Researcher: The target is a helix-turn-helix domain-containing protein from Streptomyces: MARWAELPAGLDRRERQLVVQLRRLKDHSGLSLSALGARTGYSRSSWERYLSGRAPVPRAAVIGLAEACGVDPTRLLALHEVATEHRAGPPRSSRTSGGRGHQPAKARKARGAAMEPI

The starting nanobody, numbered sequentially, is: EVQLVESGGGVVQPGGSLRLSCAASGSIPSEYVMAWYRQAPGKQRELVALITTRGNTFSADSVKGRFTISRVNAKDTVYLQMNSLRPEDTALYYCYMFSFGDDDFGDYWGQGTLVTVSS

A model of the two together, with the target as the first chain:
């Protein structure tokens, strides 16, 4: 297993769980960050930020990592949805605001269009 | 331990609808998600939809617009409303729970309920 730097102490517990599981899957796969970038359409630098806990991991990146590693994405998606719920605050009936945020086009094979999500 | 019991499977004509349910019982973990998987003969098991305890959902592209996952908060029960059914939806449908709290970490599977779509 590759040695990882400590995650930020203030990182939300649920996002921490997601990043830990993403790190474990990447380590088990043997993929470098560059190889992961080539397979998922997110840059090496984006993956570095995601796996260091410095940027929220997009759903498409979670799915892309699971696909690149040949594993079922369900556990990672579950952790991602829970982490997203935490950032959104308490549950309400409210709708999303006008912007859809940083979801790349779903299920598209043209991964270049999602190279630098926020 | 958690036990998952599915119901609602059956035989239906193309274009028809079914509603599957899955009740979780036992020592329900503090943090979990529930999902539906399906496995058609000769195929790999695939995720159909998942739902969090707060109601956020994900659905596979193959079923978006036709299947809706939902839950009743007080019952630890989830439903899969399946509309506009097609022969390719024929499969054994499994309830699934993934627990990830400090009190429990692991996977739970139901035994499955068969859905057959044929004329």
């Amino acid at each position: 297993m590759a040695r990882w730097a400590e995650l930020p102490a203030g990182l939300d517990r649920r996002e921490r769980q997601l990043v830990v599981q993403l790190r474990r899957l990447k380590d088990h796969s043997g993929l470098s960050l560059s190889a992961l970038g080539a397979r998922t359409g997110y840059s090496r630098s984006s993956w570095e930020r995601y796996l260091s806990g410095r940027a929220p991991v997009p759903r498409a990146a979670v799915i892309g990592l699971a696909e690149a590693c040949g594993v079922d994405p369900t556990r990672l998606l579950a952790l991602h949805e829970v982490a997203t719920e935490h950032r959104a605050g308490p549950p309400r009936s409210s709708r999303t605001s006008g912007g859809r945020g940083h979801q790349p086009a779903k299920a598209r094979k043209a991964r270049g269009a999602a190279m630098e999500p926020i | 331990e958690v036990q998952l019991v599915e119901s609602g499977g059956g035989v239906v004509q193309p274009g028809g609808s079914l509603r599957l349910s899955c009740a979780a019982s036992g020592s329900i973990p503090s943090e979990y998600v529930m999902a539906w998987y399906r496995q058609a003969p000769g195929k790999q098991r695939e995720l159909v939809a998942l739902i969090t305890t707060r109601g956020n959902t994900f659905s596979a592209d193959s079923v978006k617009g036709r299947f809706t996952i939902s839950r009743v908060n007080a019952k630890d029960t989830v439903y899969l409303q399946m509309n506009s059914l097609r022969p390719e939806d024929t499969a054994l449908y499994y309830c699934y729970m993934f627990s990830f709290g400090d009190d429990d970490f692991g996977d739970y599977w139901g035994q499955g309920t068969l859905v057959t779509v044929s004329s």

Modeller: Every structure and every effect on binding here comes from computation, not experiment.

Researcher: The first design changes the binder's asparagine 56 to threonine and phenylalanine 58 to arginine in CDR2, and phenylalanine 98 to leucine in CDR3. What happens?

Modeller: The modelled interface improves greatly, making this the incumbent. Thr56 adds a hydrogen bond to its packing against target Glu85. Arg58 trades contacts with target Ile63 and Leu77 for a salt bridge to Glu81, despite the like-charged Arg59 nearby. Leu98 keeps target Ala78 and Leu79 but leaves Arg75. The new polar pairings probably help, though the pose shifts and no swap is isolated.

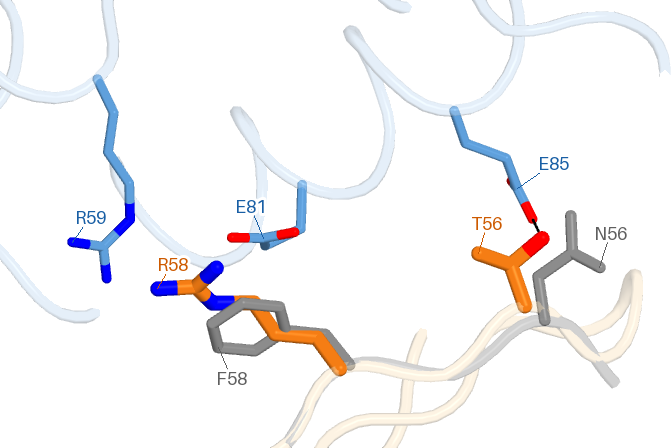
Phenylalanine 58 to arginine and asparagine 56 to threonine near target Arg59, Glu81 and Glu85, with the old binder overlaid on the new pose (old side chains gray, new orange, target blue). The close-ups each come from a single predicted structure, whose polar contacts are dashed; the description keeps to bonds found in a majority of the models.

Researcher: What about threonine 52 to tyrosine, arginine 58 to glutamine and phenylalanine 105 to glutamate?

Modeller: The modelled interface deteriorates sharply, with no reliable pose. In the incumbent, Thr52 hydrogen-bonds to target Glu85, Arg58 pairs with Glu81, and CDR3's Phe105 lies against Gln17, Gln21, Arg75 and Leu79. Disturbing any of these could be responsible.

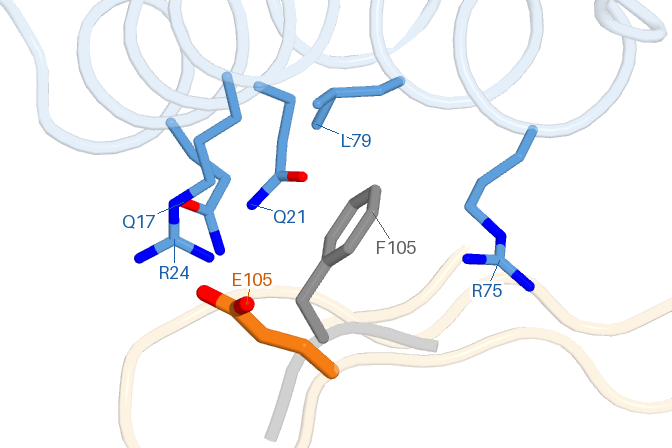
Phenylalanine 105 to glutamate, overlaid on the earlier pose, near target Gln17, Gln21, Arg75 and Leu79.

Researcher: And threonine 57 to isoleucine, phenylalanine 100 to glutamate and phenylalanine 105 to valine?

Modeller: No dependable pose emerges, and the modelled interface deteriorates severely. Thr57 has no stable target contact to lose, but CDR3's Phe100 rests on target Arg14, Leu79 and Val82. A charge beside that leucine and valine may be costly, though shrinking Phe105 confounds the comparison.

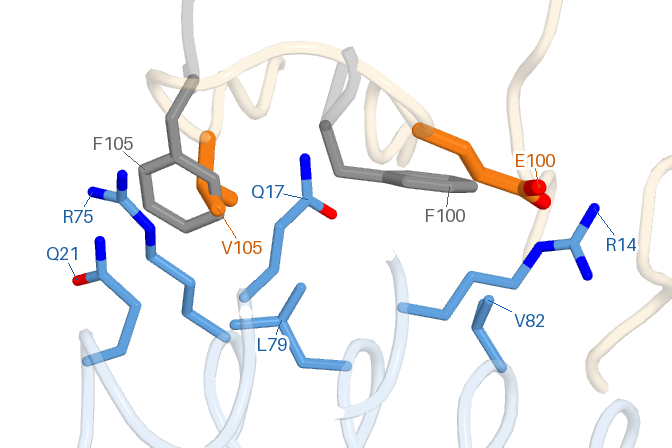
Phenylalanine 100 to glutamate and phenylalanine 105 to valine near target Arg14, Arg75, Leu79 and Val82.

Researcher: Suppose leucine 98 goes to valine and aspartate 102 to glutamate, both in CDR3.

Modeller: The modelled interface deteriorates. Val98 keeps target Ala78 but exchanges Leu79 for Arg75 as the pose moves. Either acid at 102 only grazes target Arg13, so valine's shorter reach is the likelier cause.

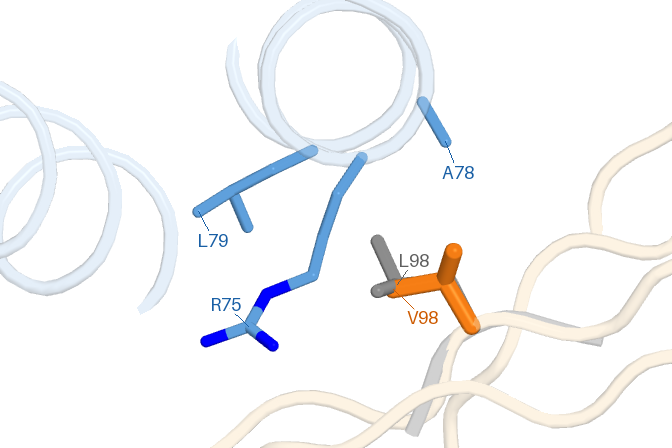
Leucine 98 to valine near target Arg75, Ala78 and Leu79.

Researcher: How about arginine 58 to phenylalanine, phenylalanine 105 to tyrosine and aspartate 107 to leucine?

Modeller: The modelled interface deteriorates heavily, and the binder's placement becomes uncertain. Besides making the ring at 105 more polar, the swaps remove the charges that pair Arg58 with target Glu81 and CDR3's Asp107 with target Arg75, a plausible source of the damage.

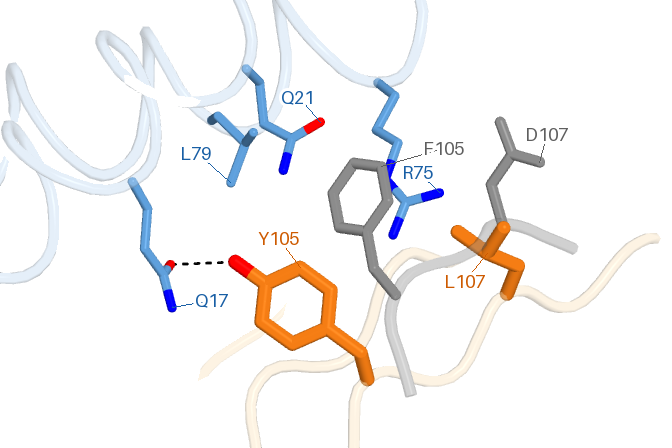
Phenylalanine 105 to tyrosine and aspartate 107 to leucine near target Gln21, Arg75 and Leu79.

Researcher: What does leucine 98 to valine do alongside phenylalanine 100 to arginine?

Modeller: It deteriorates the modelled interface badly, leaving no trustworthy pose. Both original residues touch target Leu79. Arginine would bring charge to that nonpolar patch and might repel target Arg14, while valine offers less surface for packing.

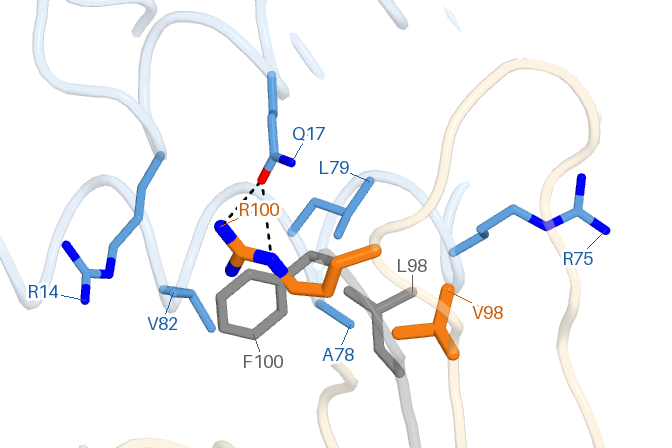
Phenylalanine 100 to arginine and leucine 98 to valine near target Arg14, Ala78, Leu79 and Val82.

Researcher: Next come threonine 56 to asparagine, arginine 58 to tryptophan and phenylalanine 105 to aspartate.

Modeller: The modelled interface deteriorates steeply, without a convincing pose. The residues bonding to target Glu85 and Glu81 are replaced, and a charge takes over from the ring against target Leu79. Their effects cannot be separated.

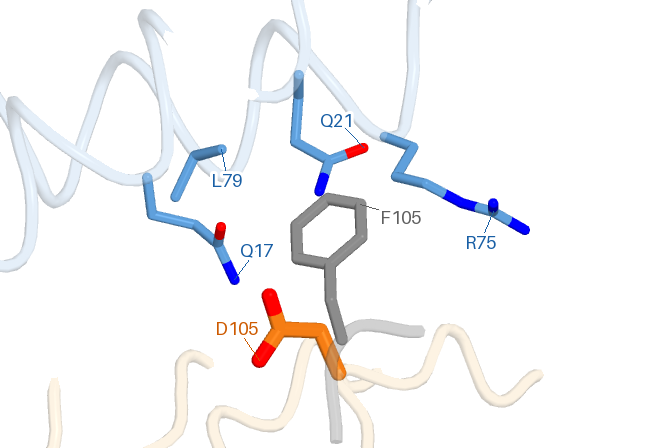
Phenylalanine 105 to aspartate, overlaid on the earlier pose, near target Gln17, Gln21, Arg75 and Leu79.

Researcher: And phenylalanine 100 to isoleucine with phenylalanine 105 to valine?

Modeller: The modelled interface improves, and this design becomes the incumbent. Ile100 retains only target Val82, while Val105 keeps Gln21, Arg75 and Leu79. The pose adjusts, and CDR1's Glu31 gains a salt bridge to target Arg14, though it also nears the like-charged Glu85. Smaller nonpolar side chains may let the loops settle better. Valine is evidently tolerated at 105, which casts more suspicion on the earlier Glu100.

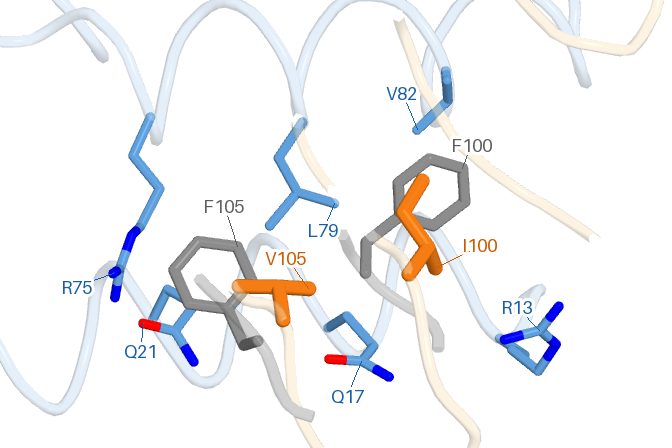
Phenylalanine 100 to isoleucine and phenylalanine 105 to valine near target Gln21, Arg75, Leu79 and Val82, with the old binder overlaid on the new pose.

Researcher: What about arginine 58 to tyrosine alone?

Modeller: The modelled interface deteriorates greatly. Tyrosine still lies against target Glu81 but cannot form the salt bridge, and it loses contact with Arg59. That suggests the charge pair outweighs any repulsion from Arg59, consistent with the earlier losses when Arg58 is replaced.

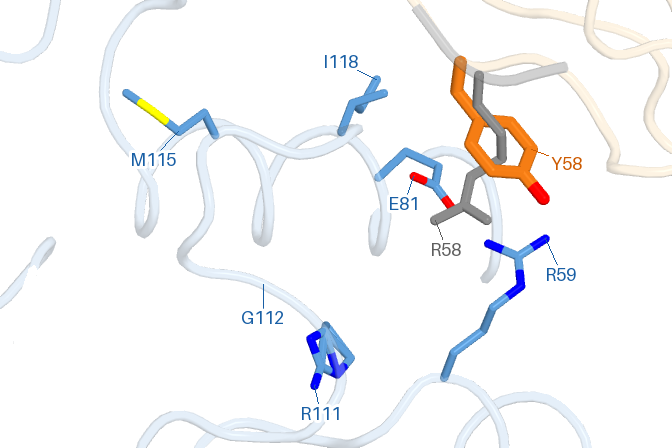
Arginine 58 to tyrosine near target Arg59 and Glu81.

Researcher: Now take threonine 52 to serine, arginine 54 to aspartate and leucine 98 to valine.

Modeller: The modelled interface deteriorates substantially. Ser52 loses the hydrogen bond to target Glu85, and Val98 trades Ala78 for Arg75. In CDR2, Asp54 turns a likely repulsion with target Arg14 into a salt bridge, but stops touching Glu85, and the binder's Glu31 loses its own bridge to Arg14. The new pairing apparently cannot repay those losses.

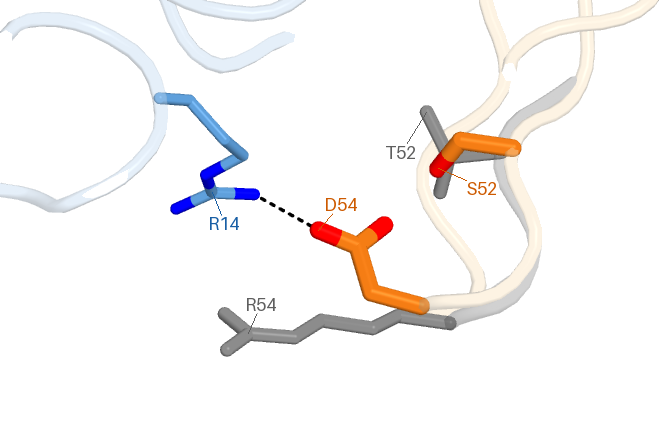
Arginine 54 to aspartate and threonine 52 to serine near target Arg14, with the old binder overlaid on the new pose.

Researcher: How does aspartate 107 to tyrosine fare?

Modeller: The modelled interface deteriorates markedly. The ring preserves contact with target Arg75 but not the salt bridge. As the pose shifts, the binder's framework Arg45 also loses its bridge to target Asp72. The charge at 107 seems to anchor the binder in a way packing cannot.

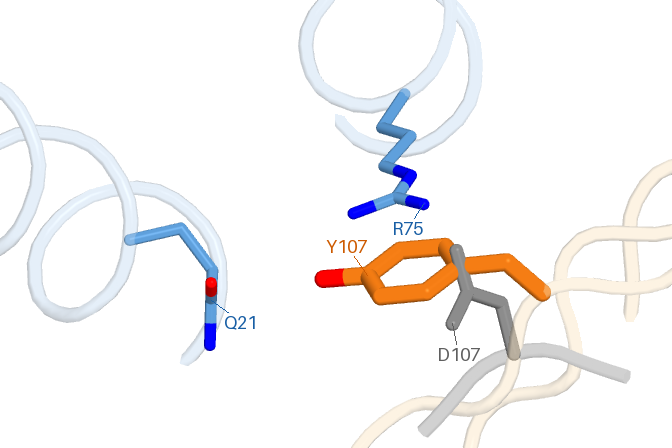
Aspartate 107 to tyrosine near target Gln21 and Arg75.

Researcher: And arginine 58 to leucine with aspartate 107 to leucine?

Modeller: The modelled interface deteriorates drastically, with no credible pose. Leucine can pair with neither target Glu81 nor Arg75, so the result agrees with the separate tyrosine swaps.

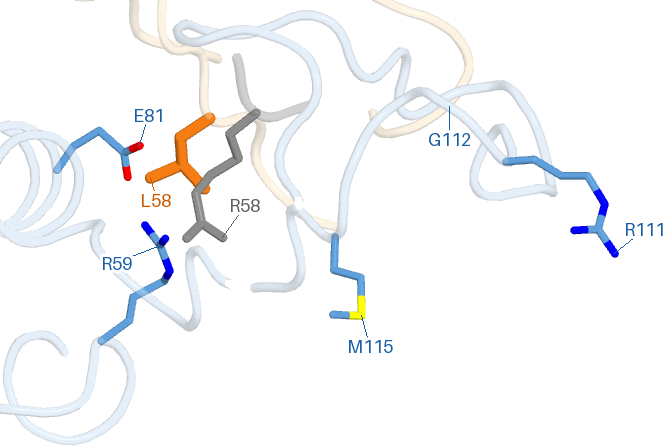
Arginine 58 to leucine near target Arg59 and Glu81.

Researcher: What of glycine 101 to serine and aspartate 104 to leucine, in CDR3?

Modeller: The modelled interface is essentially unchanged, and the incumbent stays. The backbone at 101 keeps its hydrogen bond to target Gln17 but loses the one to Arg13. Leu104 gives up a hydrogen bond to target Gln21 and a salt bridge to Arg24. Those links appear dispensable, or are perhaps offset by Ile100 reaching target Arg14.

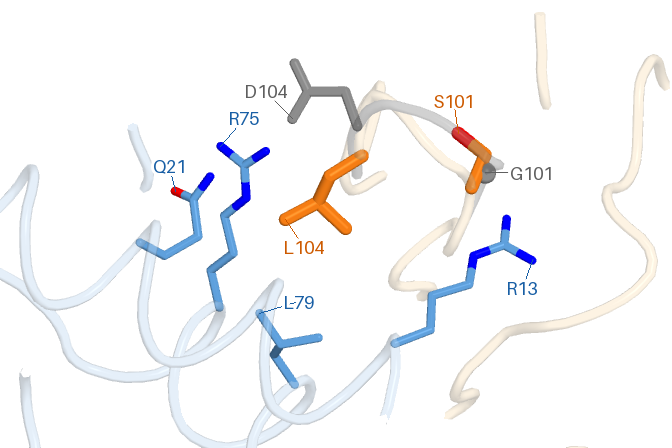
Glycine 101 to serine and aspartate 104 to leucine near target Arg13 and Gln21, with the old binder overlaid on the new pose.

Researcher: Suppose the only swap is threonine 56 to isoleucine.

Modeller: The modelled interface deteriorates sharply. Isoleucine is branched like threonine and still touches target Glu85, but it has no hydroxyl to donate a hydrogen bond. That bond is probably what makes threonine valuable here.

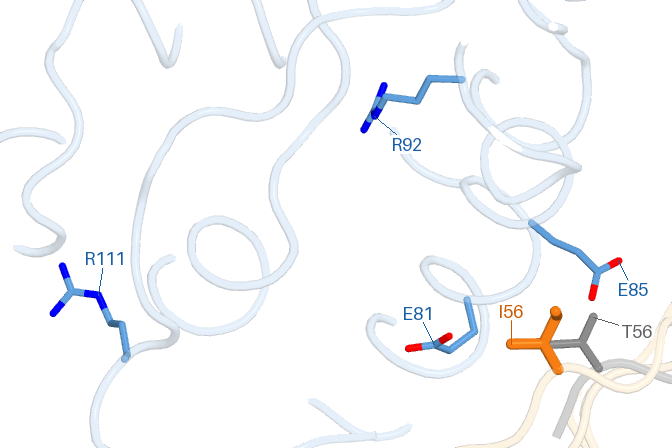
Threonine 56 to isoleucine near target Glu81 and Glu85.

Researcher: And arginine 54 to threonine, threonine 56 to leucine and aspartate 102 to glutamate?

Modeller: There is a large deterioration in the modelled interface. Positions 54 and 56 both lose their hold on target Glu85, and the binder's Arg45 parts from target Asp72. Glu102 gains a backbone hydrogen bond to target Gln17, apparently too little to compensate.

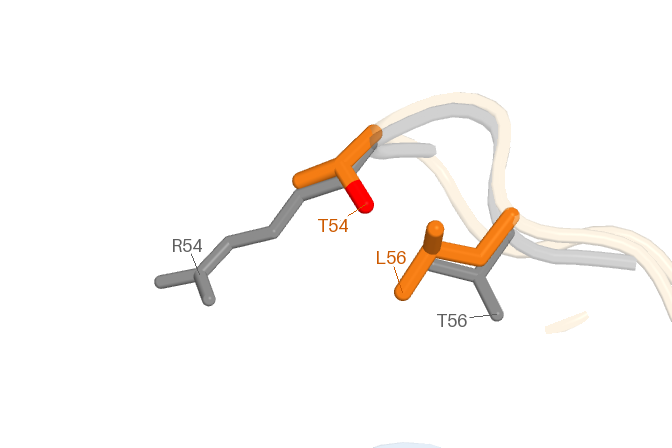
Arginine 54 to threonine and threonine 56 to leucine, with the old binder overlaid on the new pose and no target residue close enough to draw.

Researcher: What about tyrosine 32 to serine, in CDR1?

Modeller: The modelled interface improves, so this is the new incumbent. Neither residue makes a lasting contact with the target. The pose shifts, but the contacts do not explain the gain.

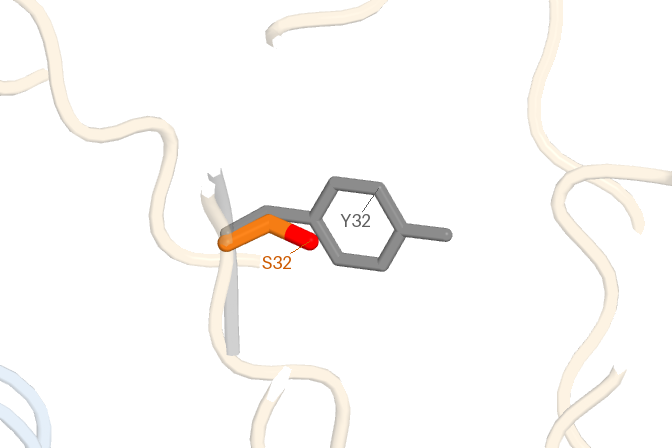
Tyrosine 32 to serine, with no target residue close enough to draw.

Researcher: Then leucine 98 to methionine with isoleucine 100 to leucine?

Modeller: The modelled interface deteriorates. Met98 adds target Arg75 to Ala78 and Leu79, while Leu100 leaves Val82 for Arg13 and Gln17. Trading a nonpolar partner for polar ones may be the cost, though neither swap is isolated.

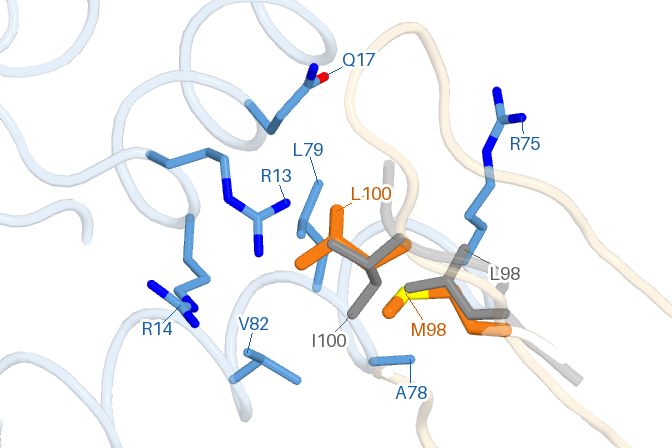
Leucine 98 to methionine and isoleucine 100 to leucine near target Arg13, Gln17, Ala78, Leu79 and Val82.

Researcher: And proline 29 to phenylalanine with aspartate 104 to serine?

Modeller: The modelled interface deteriorates considerably, for reasons the contacts leave unclear. Position 29 has no consistent target contact either way. Asp104 only brushes target Gln17, Gln21 and Arg24 in this incumbent, and serine only Gln17. Since leucine was tolerated at 104 earlier, losing proline's constraint on CDR1 is a possible cause.

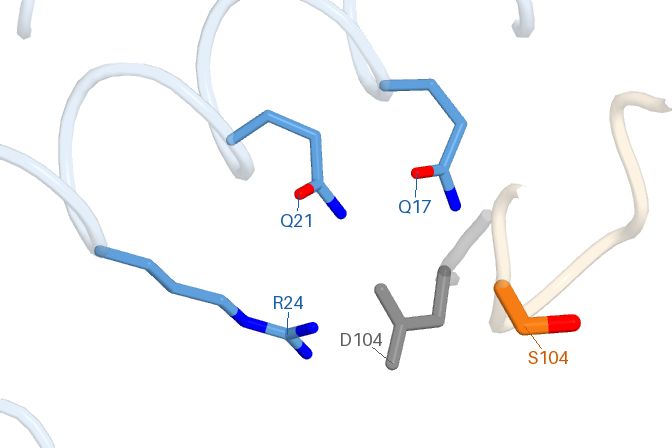
Aspartate 104 to serine near target Gln17, Gln21 and Arg24.

Researcher: Which design is best overall?

Modeller: The one carrying Ser32, Thr56, Arg58, Leu98, Ile100 and Val105. Its modelled interface is far better than the starting one, and is predicted with confidence.

Its sequence is: EVQLVESGGGVVQPGGSLRLSCAASGSIPSESVMAWYRQAPGKQRELVALITTRGTTRSADSVKGRFTISRVNAKDTVYLQMNSLRPEDTALYYCYMLSIGDDDVGDYWGQGTLVTVSS

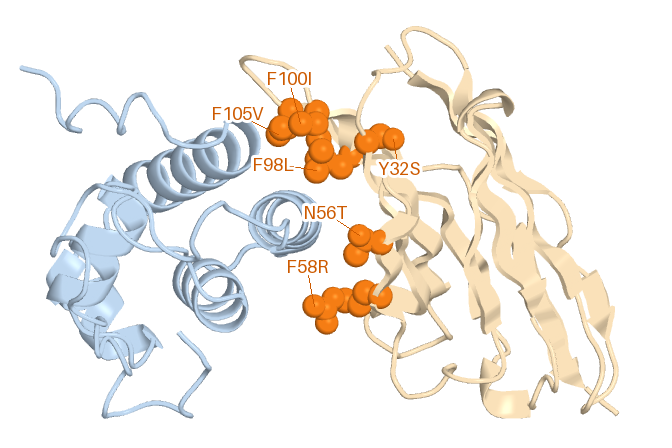
The final complex, with the target pale blue, the binder pale orange and side chains that differ from the start as orange spheres.

Researcher: So what does this target want from a binder?

Modeller: The predictions favor polar anchors around a nonpolar patch. The clearest needs are arginine at binder position 58 for target Glu81, aspartate at 107 for Arg75, and threonine at 56 for Glu85. Thr52 and Arg54 also engage Glu85, while Glu31 pairs with target Arg13 and Arg14, and Arg45 with Asp72, though their individual worth is untested.

Against target Ala78, Leu79 and Val82, the predictions favor Leu98, Ile100 and Val105, with the caveat that these swaps arrive in combinations. Away from the contacts, they prefer serine to tyrosine at 32. They argue against charges at 100 or 105, and against replacing an anchor with a side chain that touches its partner but can no longer bond to it.